The target is a polymerase nucleotidyl transferase domain-containing protein from Clostridia.

Target sequence: MENYAEVFEKLIPGLLNIFHDSVSSIILYGSVARGTQTSESDVDIAVIVNGYTKTMHDTMTDFVVDLELKYNKVLSVLLIDYDKFKEWENVMPFYKNVKKEGIQLWPAA

Starting nanobody, numbered sequentially along the chain: EVQLVESGGGLVKPGGSLRLSCAASGRTSGIFFMAWFRQAPGKEREFVSAIFLTVTTYYADSVKGRFTISRDNAKNSLYLQMNSLRAEDTAVYYCAAANLARGPDRPEEYAYWGQGTLVTVSS

Predicted starting complex, target first:
Amino acid sequence: MENYAEVFEKLIPGLLNIFHDSVSSIILYGSVARGTQTSESDVDIAVIVNGYTKTMHDTMTDFVVDLELKYNKVLSVLLIDYDKFKEWENVMPFYKNVKKEGIQLWPAA
Amino acid sequence: EVQLVESGGGLVKPGGSLRLSCAASGRTSGIFFMAWFRQAPGKEREFVSAIFLTVTTYYADSVKGRFTISRDNAKNSLYLQMNSLRAEDTAVYYCAAANLARGPDRPEEYAYWGQGTLVTVSS
Repeated sequence: MENYAEVFEKLIPGLLNIFHDSVSSIILYGSVARGTQTSESDVDIAVIVNGYTKTMHDTMTDFVVDLELKYNKVLSVLLIDYDKFKEWENVMPFYKNVKKEGIQLWPAA
Repeated sequence: EVQLVESGGGLVKPGGSLRLSCAASGRTSGIFFMAWFRQAPGKEREFVSAIFLTVTTYYADSVKGRFTISRDNAKNSLYLQMNSLRAEDTAVYYCAAANLARGPDRPEEYAYWGQGTLVTVSS
């Protein structure tokens, strides 16, 4: 996680530049957010947006891949529709865990 | 093993400005969250502002628009620019640091604390 500071400093502004007002939140989740990570653990990021489209997904994927290559780091970034997240956040294990254990990196809580 | 030292406190008139600094030393590479808290006499410690790396800032409602937090990772320093100061801003201001903070406004999330610097706003 310590080696990811430069990546995060580019990731968050870059996502905001792509999505602007469509971004609802950016959340760090998974073992890193829980404090149970190993050296082989993923760095898991959820980007929750209003009005999900495939174009949004593809644009984000291209940006994330370029960022990973530039810094030689791996990110697991998932784009989630806001309405879907609100519908399932108390029901499906994945969305429950993001809500319960996630660290909100944007916007300010 | 992180040490935090605040500076920049002092006496200032209402409407004035001060800039607080916090120098971090030790094993700072794992510090993603830094924050300012304050404690007035007879009151509980309260959240002022926090920052994730240099990118995401958090503010208590009582200071939004008047205070600005910033961080210089290369210098391992945290700053608080305080403008339009009021008598109710009088307090000891504490610098705090954590690896990660689920609630950046929650003091129990922060492992490292400075000794504090006094800010007095008075006529």

Every structure described here, and every gain or loss in binding, is a computational estimate rather than a measurement.

Is predicted binding gained or reduced with p.Phe32His/p.Tyr58Asp, taking the starting nanobody as the reference?

Result: Greatly reduced. In the reference, binder Phe32 in CDR1 rests against target Met1, Glu2, Ala5 and Phe8, while Tyr58 in CDR2 hydrogen-bonds to the backbone of target Gln104 and touches Ala108. The candidate cannot be placed reliably, perhaps because both replacements give up nonpolar surface.

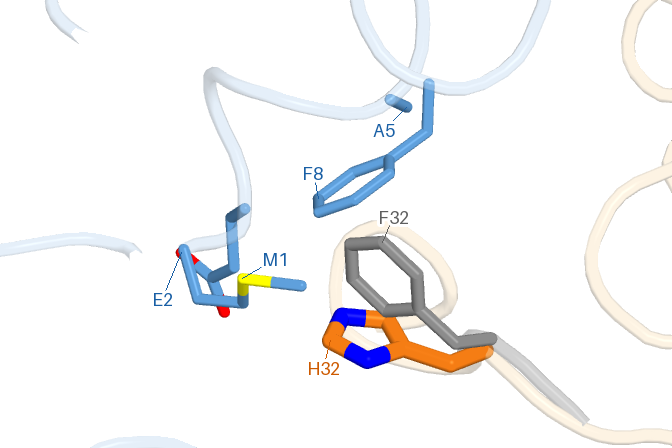
Binder p.Phe32His is overlaid on the reference pose near target Met1, Glu2, Ala5 and Phe8, with the old side chain gray, the new one orange and target residues blue. The close-ups each come from a single predicted structure, whose polar contacts are dashed; the text counts only contacts that most of the models share.

In what direction, if any, would p.Val55Ile/p.Leu100Lys/p.Ala101Gly move predicted binding?

Result: Sharply downward. Binder Val55 in CDR2 meets target Glu9 and Pro13. In CDR3, Leu100 lies against target Leu28 and Ile103, and Ala101 grazes the latter. No dependable complex emerges. A charged lysine may suit that hydrophobic patch poorly, and glycine may loosen the loop.

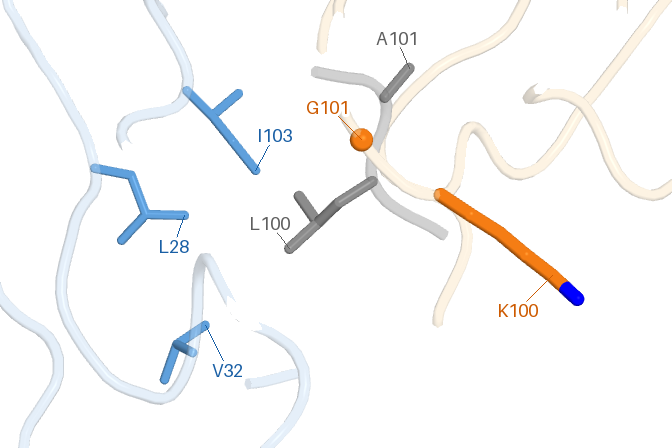
Binder p.Leu100Lys/p.Ala101Gly is overlaid on the reference pose near target Leu28, Val32 and Ile103.

Is p.Gly30Val/p.Thr56Leu expected to improve binding, or is it a liability?

Result: It's a liability. Binder Gly30 in CDR1 only brushes target Glu2, but Thr56 in CDR2 hydrogen-bonds to the backbone of target Leu105 and contacts Trp106. The candidate's placement is uncertain, though leucine's lack of a hydroxyl could cost that bond.

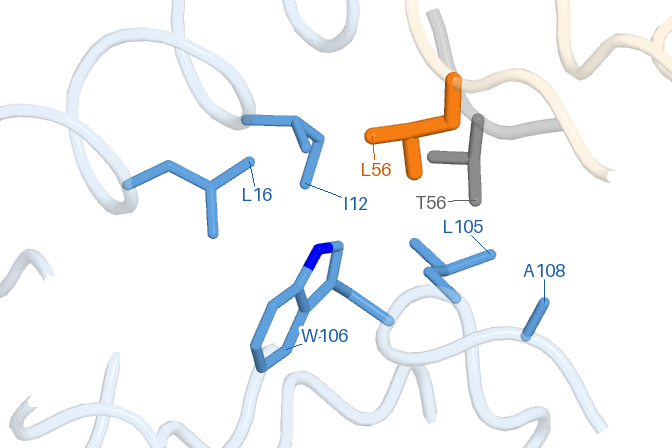
Binder p.Thr56Leu is shown with target Ile12, Leu105, Trp106 and Ala108.

Is the p.Phe52Tyr/p.Thr54Arg candidate predicted to be the better binder?

Result: No, predicted far worse. In CDR2, binder Phe52 sits among target Phe8, Ile12 and Leu105, and Thr54 hydrogen-bonds to target Glu9 through both backbone and side chain. The candidate finds no convincing fit. Tyrosine may bury a hydroxyl in nonpolar surroundings, and arginine, despite its complementary charge, may be too long to replace threonine.

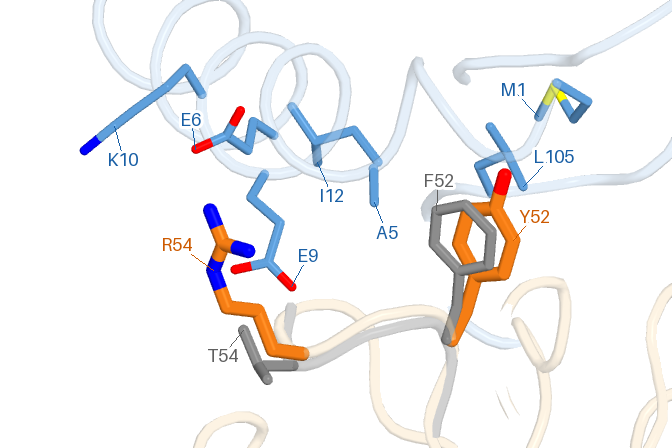
Binder p.Phe52Tyr/p.Thr54Arg is overlaid on the reference pose near target Ala5, Glu9, Ile12 and Leu105.

Is predicted binding gained or reduced with p.Phe33Arg/p.Val55Gln?

Result: Reduced by a wide margin. Binder Phe33 in CDR1 covers target Ile103, and Val55 leans on the target helix at Glu9 and Pro13. Both replacements put polar groups where hydrocarbon meets the target, which may be why no reliable binding mode appears.

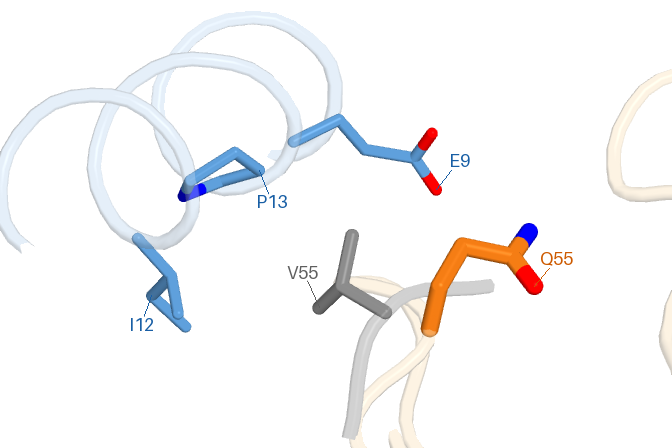
Binder p.Val55Gln is overlaid on the reference pose near target Glu9, Ile12 and Pro13.

In what direction, if any, would p.Ser29His/p.Thr54Lys/p.Val55Gln move modelled binding?

Result: Steeply downward. Binder Ser29 in CDR1 hardly reaches target Glu2, whereas Thr54 and Val55 both engage target Glu9. The new contacts cannot be determined, but a positive charge at position 54 again seems a poor substitute for threonine's close hydrogen bonding.

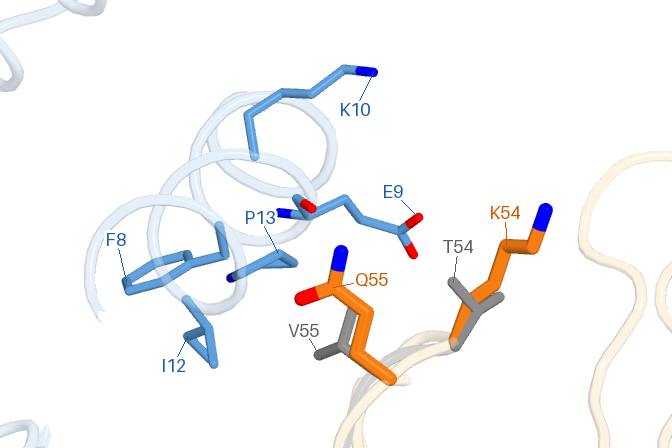
Binder p.Thr54Lys/p.Val55Gln is overlaid on the reference pose near target Glu9, Lys10, Ile12 and Pro13.

Does p.Phe33Tyr/p.Thr54Gln improve predicted binding, or is it a liability?

Result: It's a serious liability. The binder ring that meets target Ile103 acquires a hydroxyl, and the threonine bonded to target Glu9 becomes a longer amide. The candidate has no settled position. Glutamine can donate hydrogen bonds, so geometry may matter here, although the tyrosine could equally be responsible.

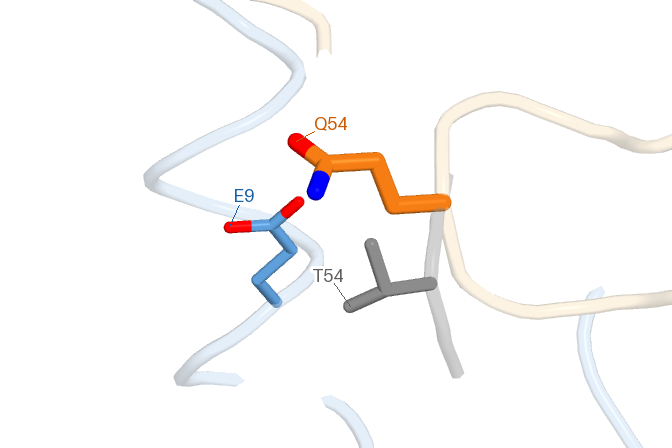
Binder p.Thr54Gln is shown with target Glu9.

Is p.Phe32Arg/p.Thr56Trp/p.Tyr58Gln predicted to make the better binder?

Result: No, predicted much worse. The reference uses Phe32 against target Met1, Glu2, Ala5 and Phe8, and Thr56 and Tyr58 to bond with the target strand at Leu105 and Gln104. No trustworthy arrangement is found for the candidate. Charge beside target Phe8 and crowding along the strand are both plausible causes.

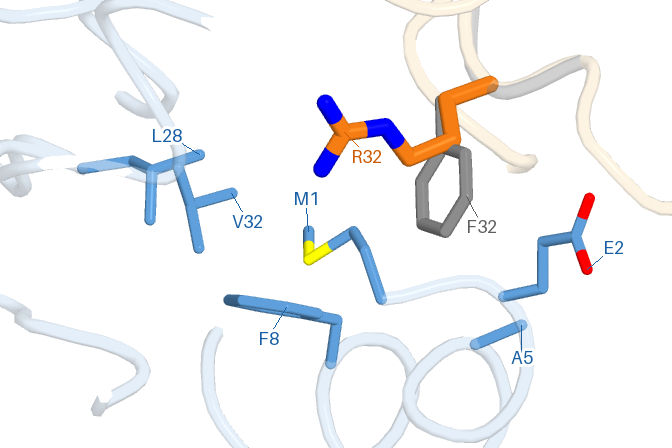
Binder p.Phe32Arg is overlaid on the reference pose near target Met1, Glu2, Ala5 and Phe8.

Is predicted binding gained or reduced with p.Val55Ile/p.Tyr58Trp?

Result: Gained, and this candidate becomes the reference. Binder Ile55 keeps the contact with target Glu9 and reaches Ile12 instead of Pro13. Binder Trp58 gives up the bond to target Gln104 but spreads over Ala108 and Ala109. Added hydrophobic packing probably outweighs the lost bond, though neither replacement can be credited alone. The earlier loss involving Ile55 now seems more likely to stem from its CDR3 companions.

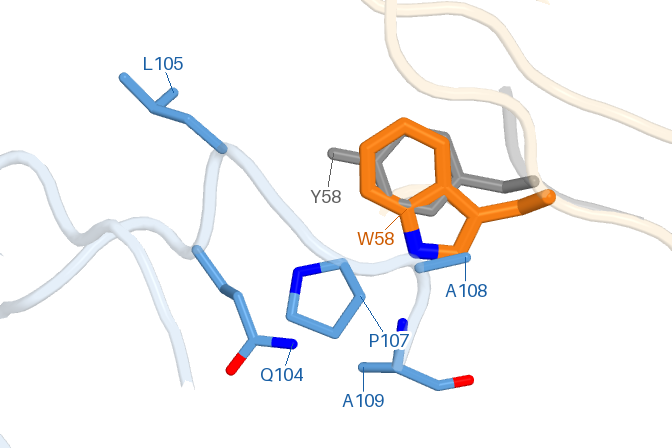
Binder p.Tyr58Trp is shown with target Gln104, Ala108 and Ala109.

In what direction, if any, would p.Gly30Ser/p.Phe52Ser/p.Thr56Ile move computed binding?

Result: Far downward. Serine is probably too small and polar to fill the place of binder Phe52 among target Phe8, Ile12 and Leu105. Isoleucine keeps the branching of binder Thr56 but has no hydroxyl to offer the target backbone. The modelled complex is too uncertain to separate these effects.

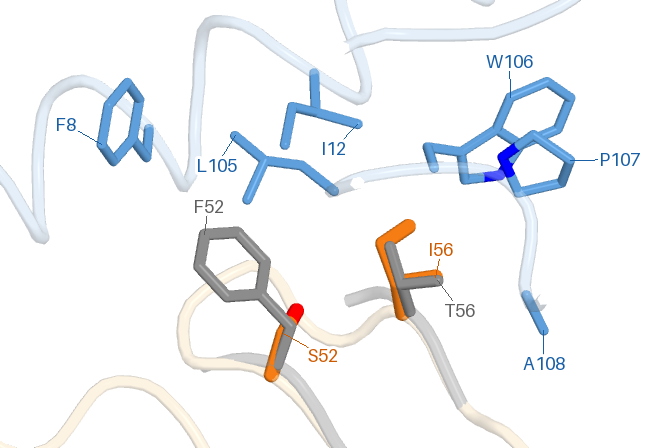
Binder p.Phe52Ser/p.Thr56Ile is overlaid on the reference pose near target Phe8, Ile12, Leu105 and Trp106.

Is p.Thr54Tyr/p.Thr56Met expected to improve binding, or is it a liability?

Result: It's a major liability. These binder threonines hydrogen-bond to target Glu9 and the Leu105 backbone, tying CDR2 to both helix and strand. Larger side chains likely disturb both attachments, and the candidate cannot be positioned with confidence.

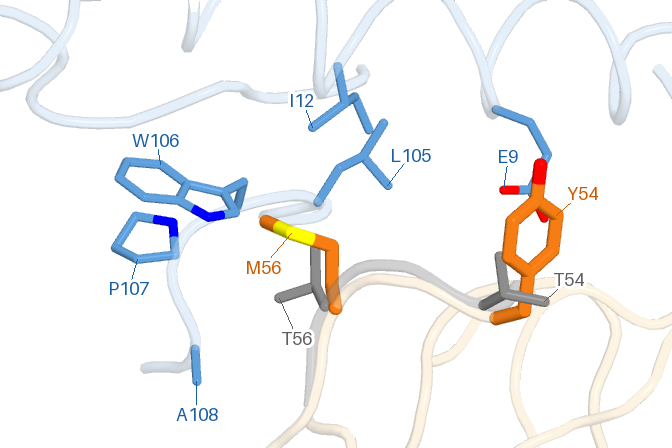
Binder p.Thr54Tyr/p.Thr56Met is overlaid on the reference pose near target Glu9, Ile12, Leu105 and Trp106.

Is the p.Trp58His/p.Leu100Val/p.Ala101Val candidate predicted to be the better binder?

Result: No, predicted far worse. In the reference, binder Trp58 covers target Ala108 and Ala109, Leu100 reaches target Leu28, Val32 and Ile103, and Ala101 skims that same isoleucine. The candidate lacks a clear fit. Smaller side chains at 58 and 100 may leave gaps, while valine at 101 may crowd the loop.

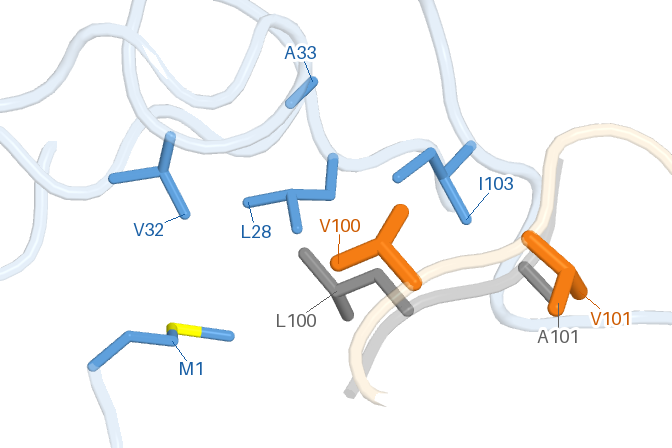
Binder p.Leu100Val/p.Ala101Val is overlaid on the reference pose near target Leu28, Val32 and Ile103.

Is modelled binding gained or reduced with p.Phe33Val/p.Thr57Ile?

Result: Heavily reduced. Binder Phe33 presses against target Ile103, while Thr57 in CDR2 makes only glancing contact with target Ala108. No reliable complex results. Valine is hydrophobic but short, so lost reach at position 33 is a reasonable explanation.

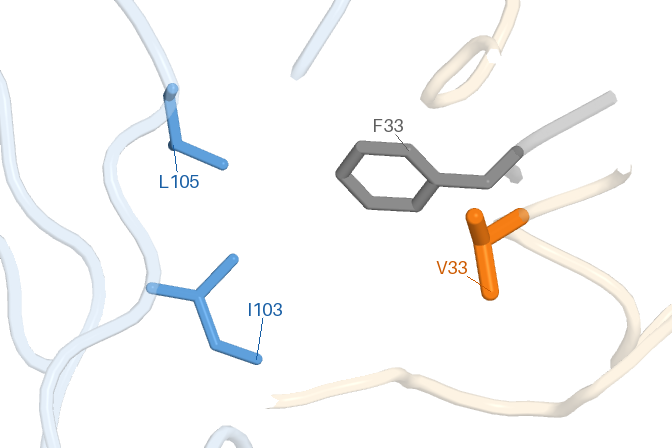
Binder p.Phe33Val is shown with target Ile103 and Leu105.

In what direction, if any, would p.Ser29Tyr/p.Gly103Tyr move predicted binding?

Result: Upward, making this the new reference. Binder Tyr29 lies against target Glu2, which serine scarcely reaches. Binder position 103 in CDR3 has no steady target contact before or after, but neighbouring Arg102 gains a hydrogen bond to the backbone of target Gly102. The benefit could come from the added packing, a reshaped CDR3 or both.

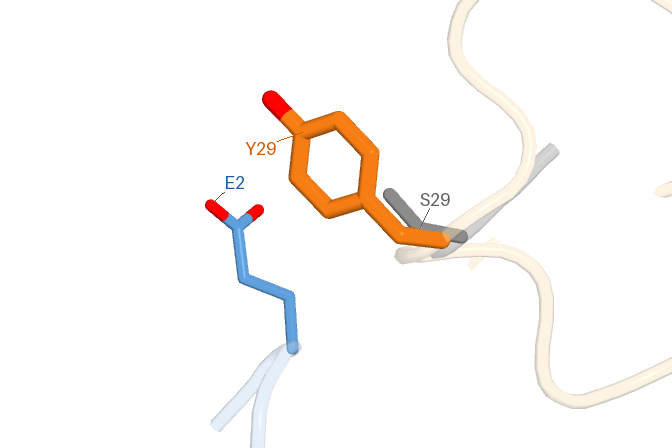
Binder p.Ser29Tyr is shown with target Glu2.

Does p.Gly30Lys/p.Ile55Phe improve computed binding, or is it a liability?

Result: It's a severe liability. Binder Gly30 sits at the fringe of target Glu2, and Ile55 fits against target Glu9 and Ile12. The candidate's orientation is unresolved. Phenylalanine may be too bulky against the helix, or CDR1 may need glycine's backbone freedom more than a charge near Glu2.

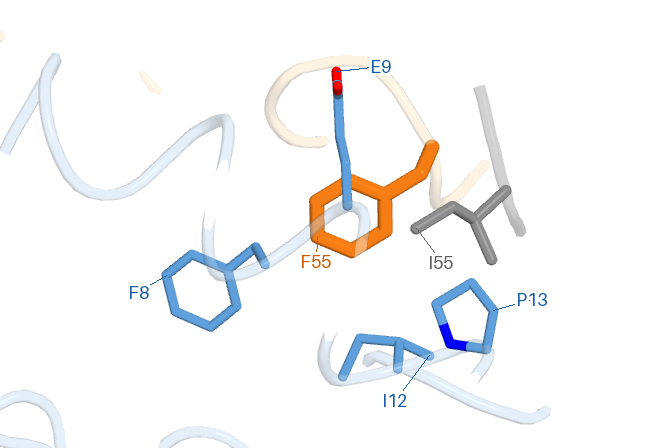
Binder p.Ile55Phe is shown with target Phe8, Glu9, Ile12 and Pro13.

Is p.Arg27His/p.Tyr29Ser/p.Thr57Pro predicted to make the better binder?

Result: Yes, predicted better, and it becomes the reference. In CDR1, binder Arg27 has no steady target contact, whereas His27 touches and hydrogen-bonds to target Glu2. Binder Ser29 trades tyrosine's packing for its own bond to that glutamate. Compact donors appear to suit this carboxylate when paired. Binder Pro57, like threonine, only brushes target Ala108, so contacts do not explain any contribution it makes.

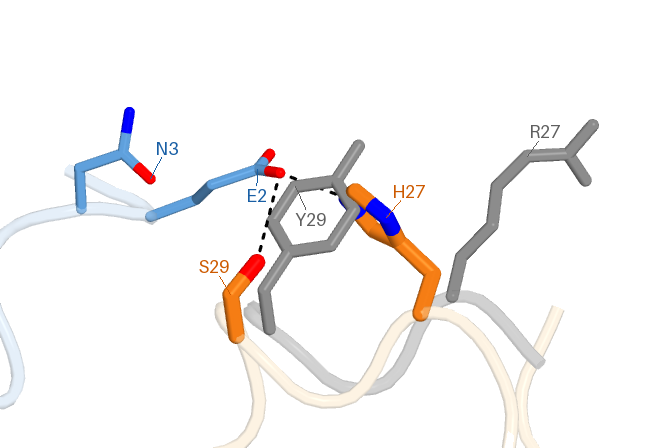
Binder p.Arg27His/p.Tyr29Ser is shown with target Glu2 and Asn3.

Is predicted binding gained or reduced with p.Ile55Val/p.Tyr110Trp/p.Ala111Asp?

Result: Greatly reduced. Shortening binder Ile55 may forfeit its contact with target Ile12, while Tyr110 and Ala111 in CDR3 have no steady target contacts to lose. The candidate cannot be placed reliably, although the starting nanobody can with the same valine. Contacts therefore explain little, and an indirect effect on CDR3 shape is possible.

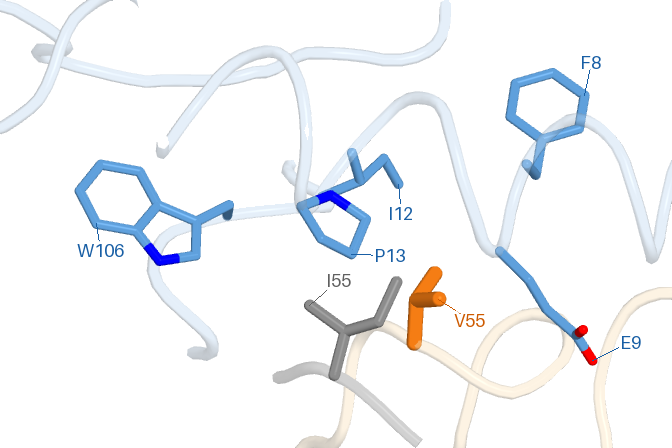
Binder p.Ile55Val is shown with target Glu9, Ile12 and Pro13.

In what direction, if any, would p.Phe32Leu/p.Leu53Gly move modelled binding?

Result: Strongly downward. Binder Phe32 nestles against target Met1, Tyr4, Ala5 and Phe8, and Leu53 in CDR2 covers target Ala5, Phe8 and Glu9. Trimming one side chain and removing the other probably strips much of the packing from this helix, and no credible complex is found.

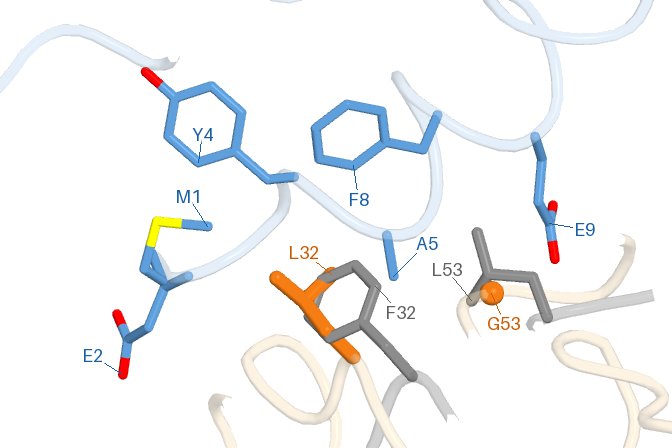
Binder p.Phe32Leu/p.Leu53Gly is shown with target Met1, Tyr4, Ala5, Phe8 and Glu9.

The best design in the series differs from the starting nanobody by p.Arg27His/p.Val55Ile/p.Thr57Pro/p.Tyr58Trp/p.Gly103Tyr. It is predicted to bind far better, and its interface is modelled with confidence.

Final sequence: EVQLVESGGGLVKPGGSLRLSCAASGHTSGIFFMAWFRQAPGKEREFVSAIFLTITPWYADSVKGRFTISRDNAKNSLYLQMNSLRAEDTAVYYCAAANLARYPDRPEEYAYWGQGTLVTVSS

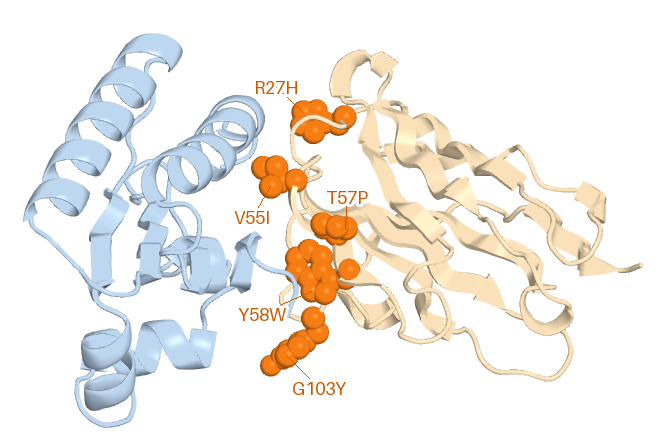
The final complex shows the target in pale blue and the binder in pale orange, with side chains that differ from the start as orange spheres.

Against this target, the predictions favor a hydrophobic centre. Binder Phe32, Phe52, Leu53 and Ile55 cover the target helix around Ala5, Phe8 and Ile12, while binder Phe33 and Leu100, joined by Arg102, meet the strand residue Ile103. Phenylalanine is preferred at 32, 33 and 52, and a sizeable branched aliphatic side chain at 53, 55 and 100. Tryptophan at 58, over target Ala108, is favored together with Ile55.

Around that centre, the predictions favor compact hydrogen-bond donors: binder Thr54 and framework Asn73 for target Glu9, binder Thr56 for the target Leu105 backbone, and binder His27 with Ser29 for target Glu2. Binder Pro57 and Tyr103 accompany gains without a clear direct role.

The changes to avoid appear to be charged, polar or smaller side chains in the hydrophobic centre, larger residues in place of Thr54 or Thr56, an aromatic ring at 55, and loss of Gly30. Because every candidate combines replacements, these preferences are inferred from the series as a whole.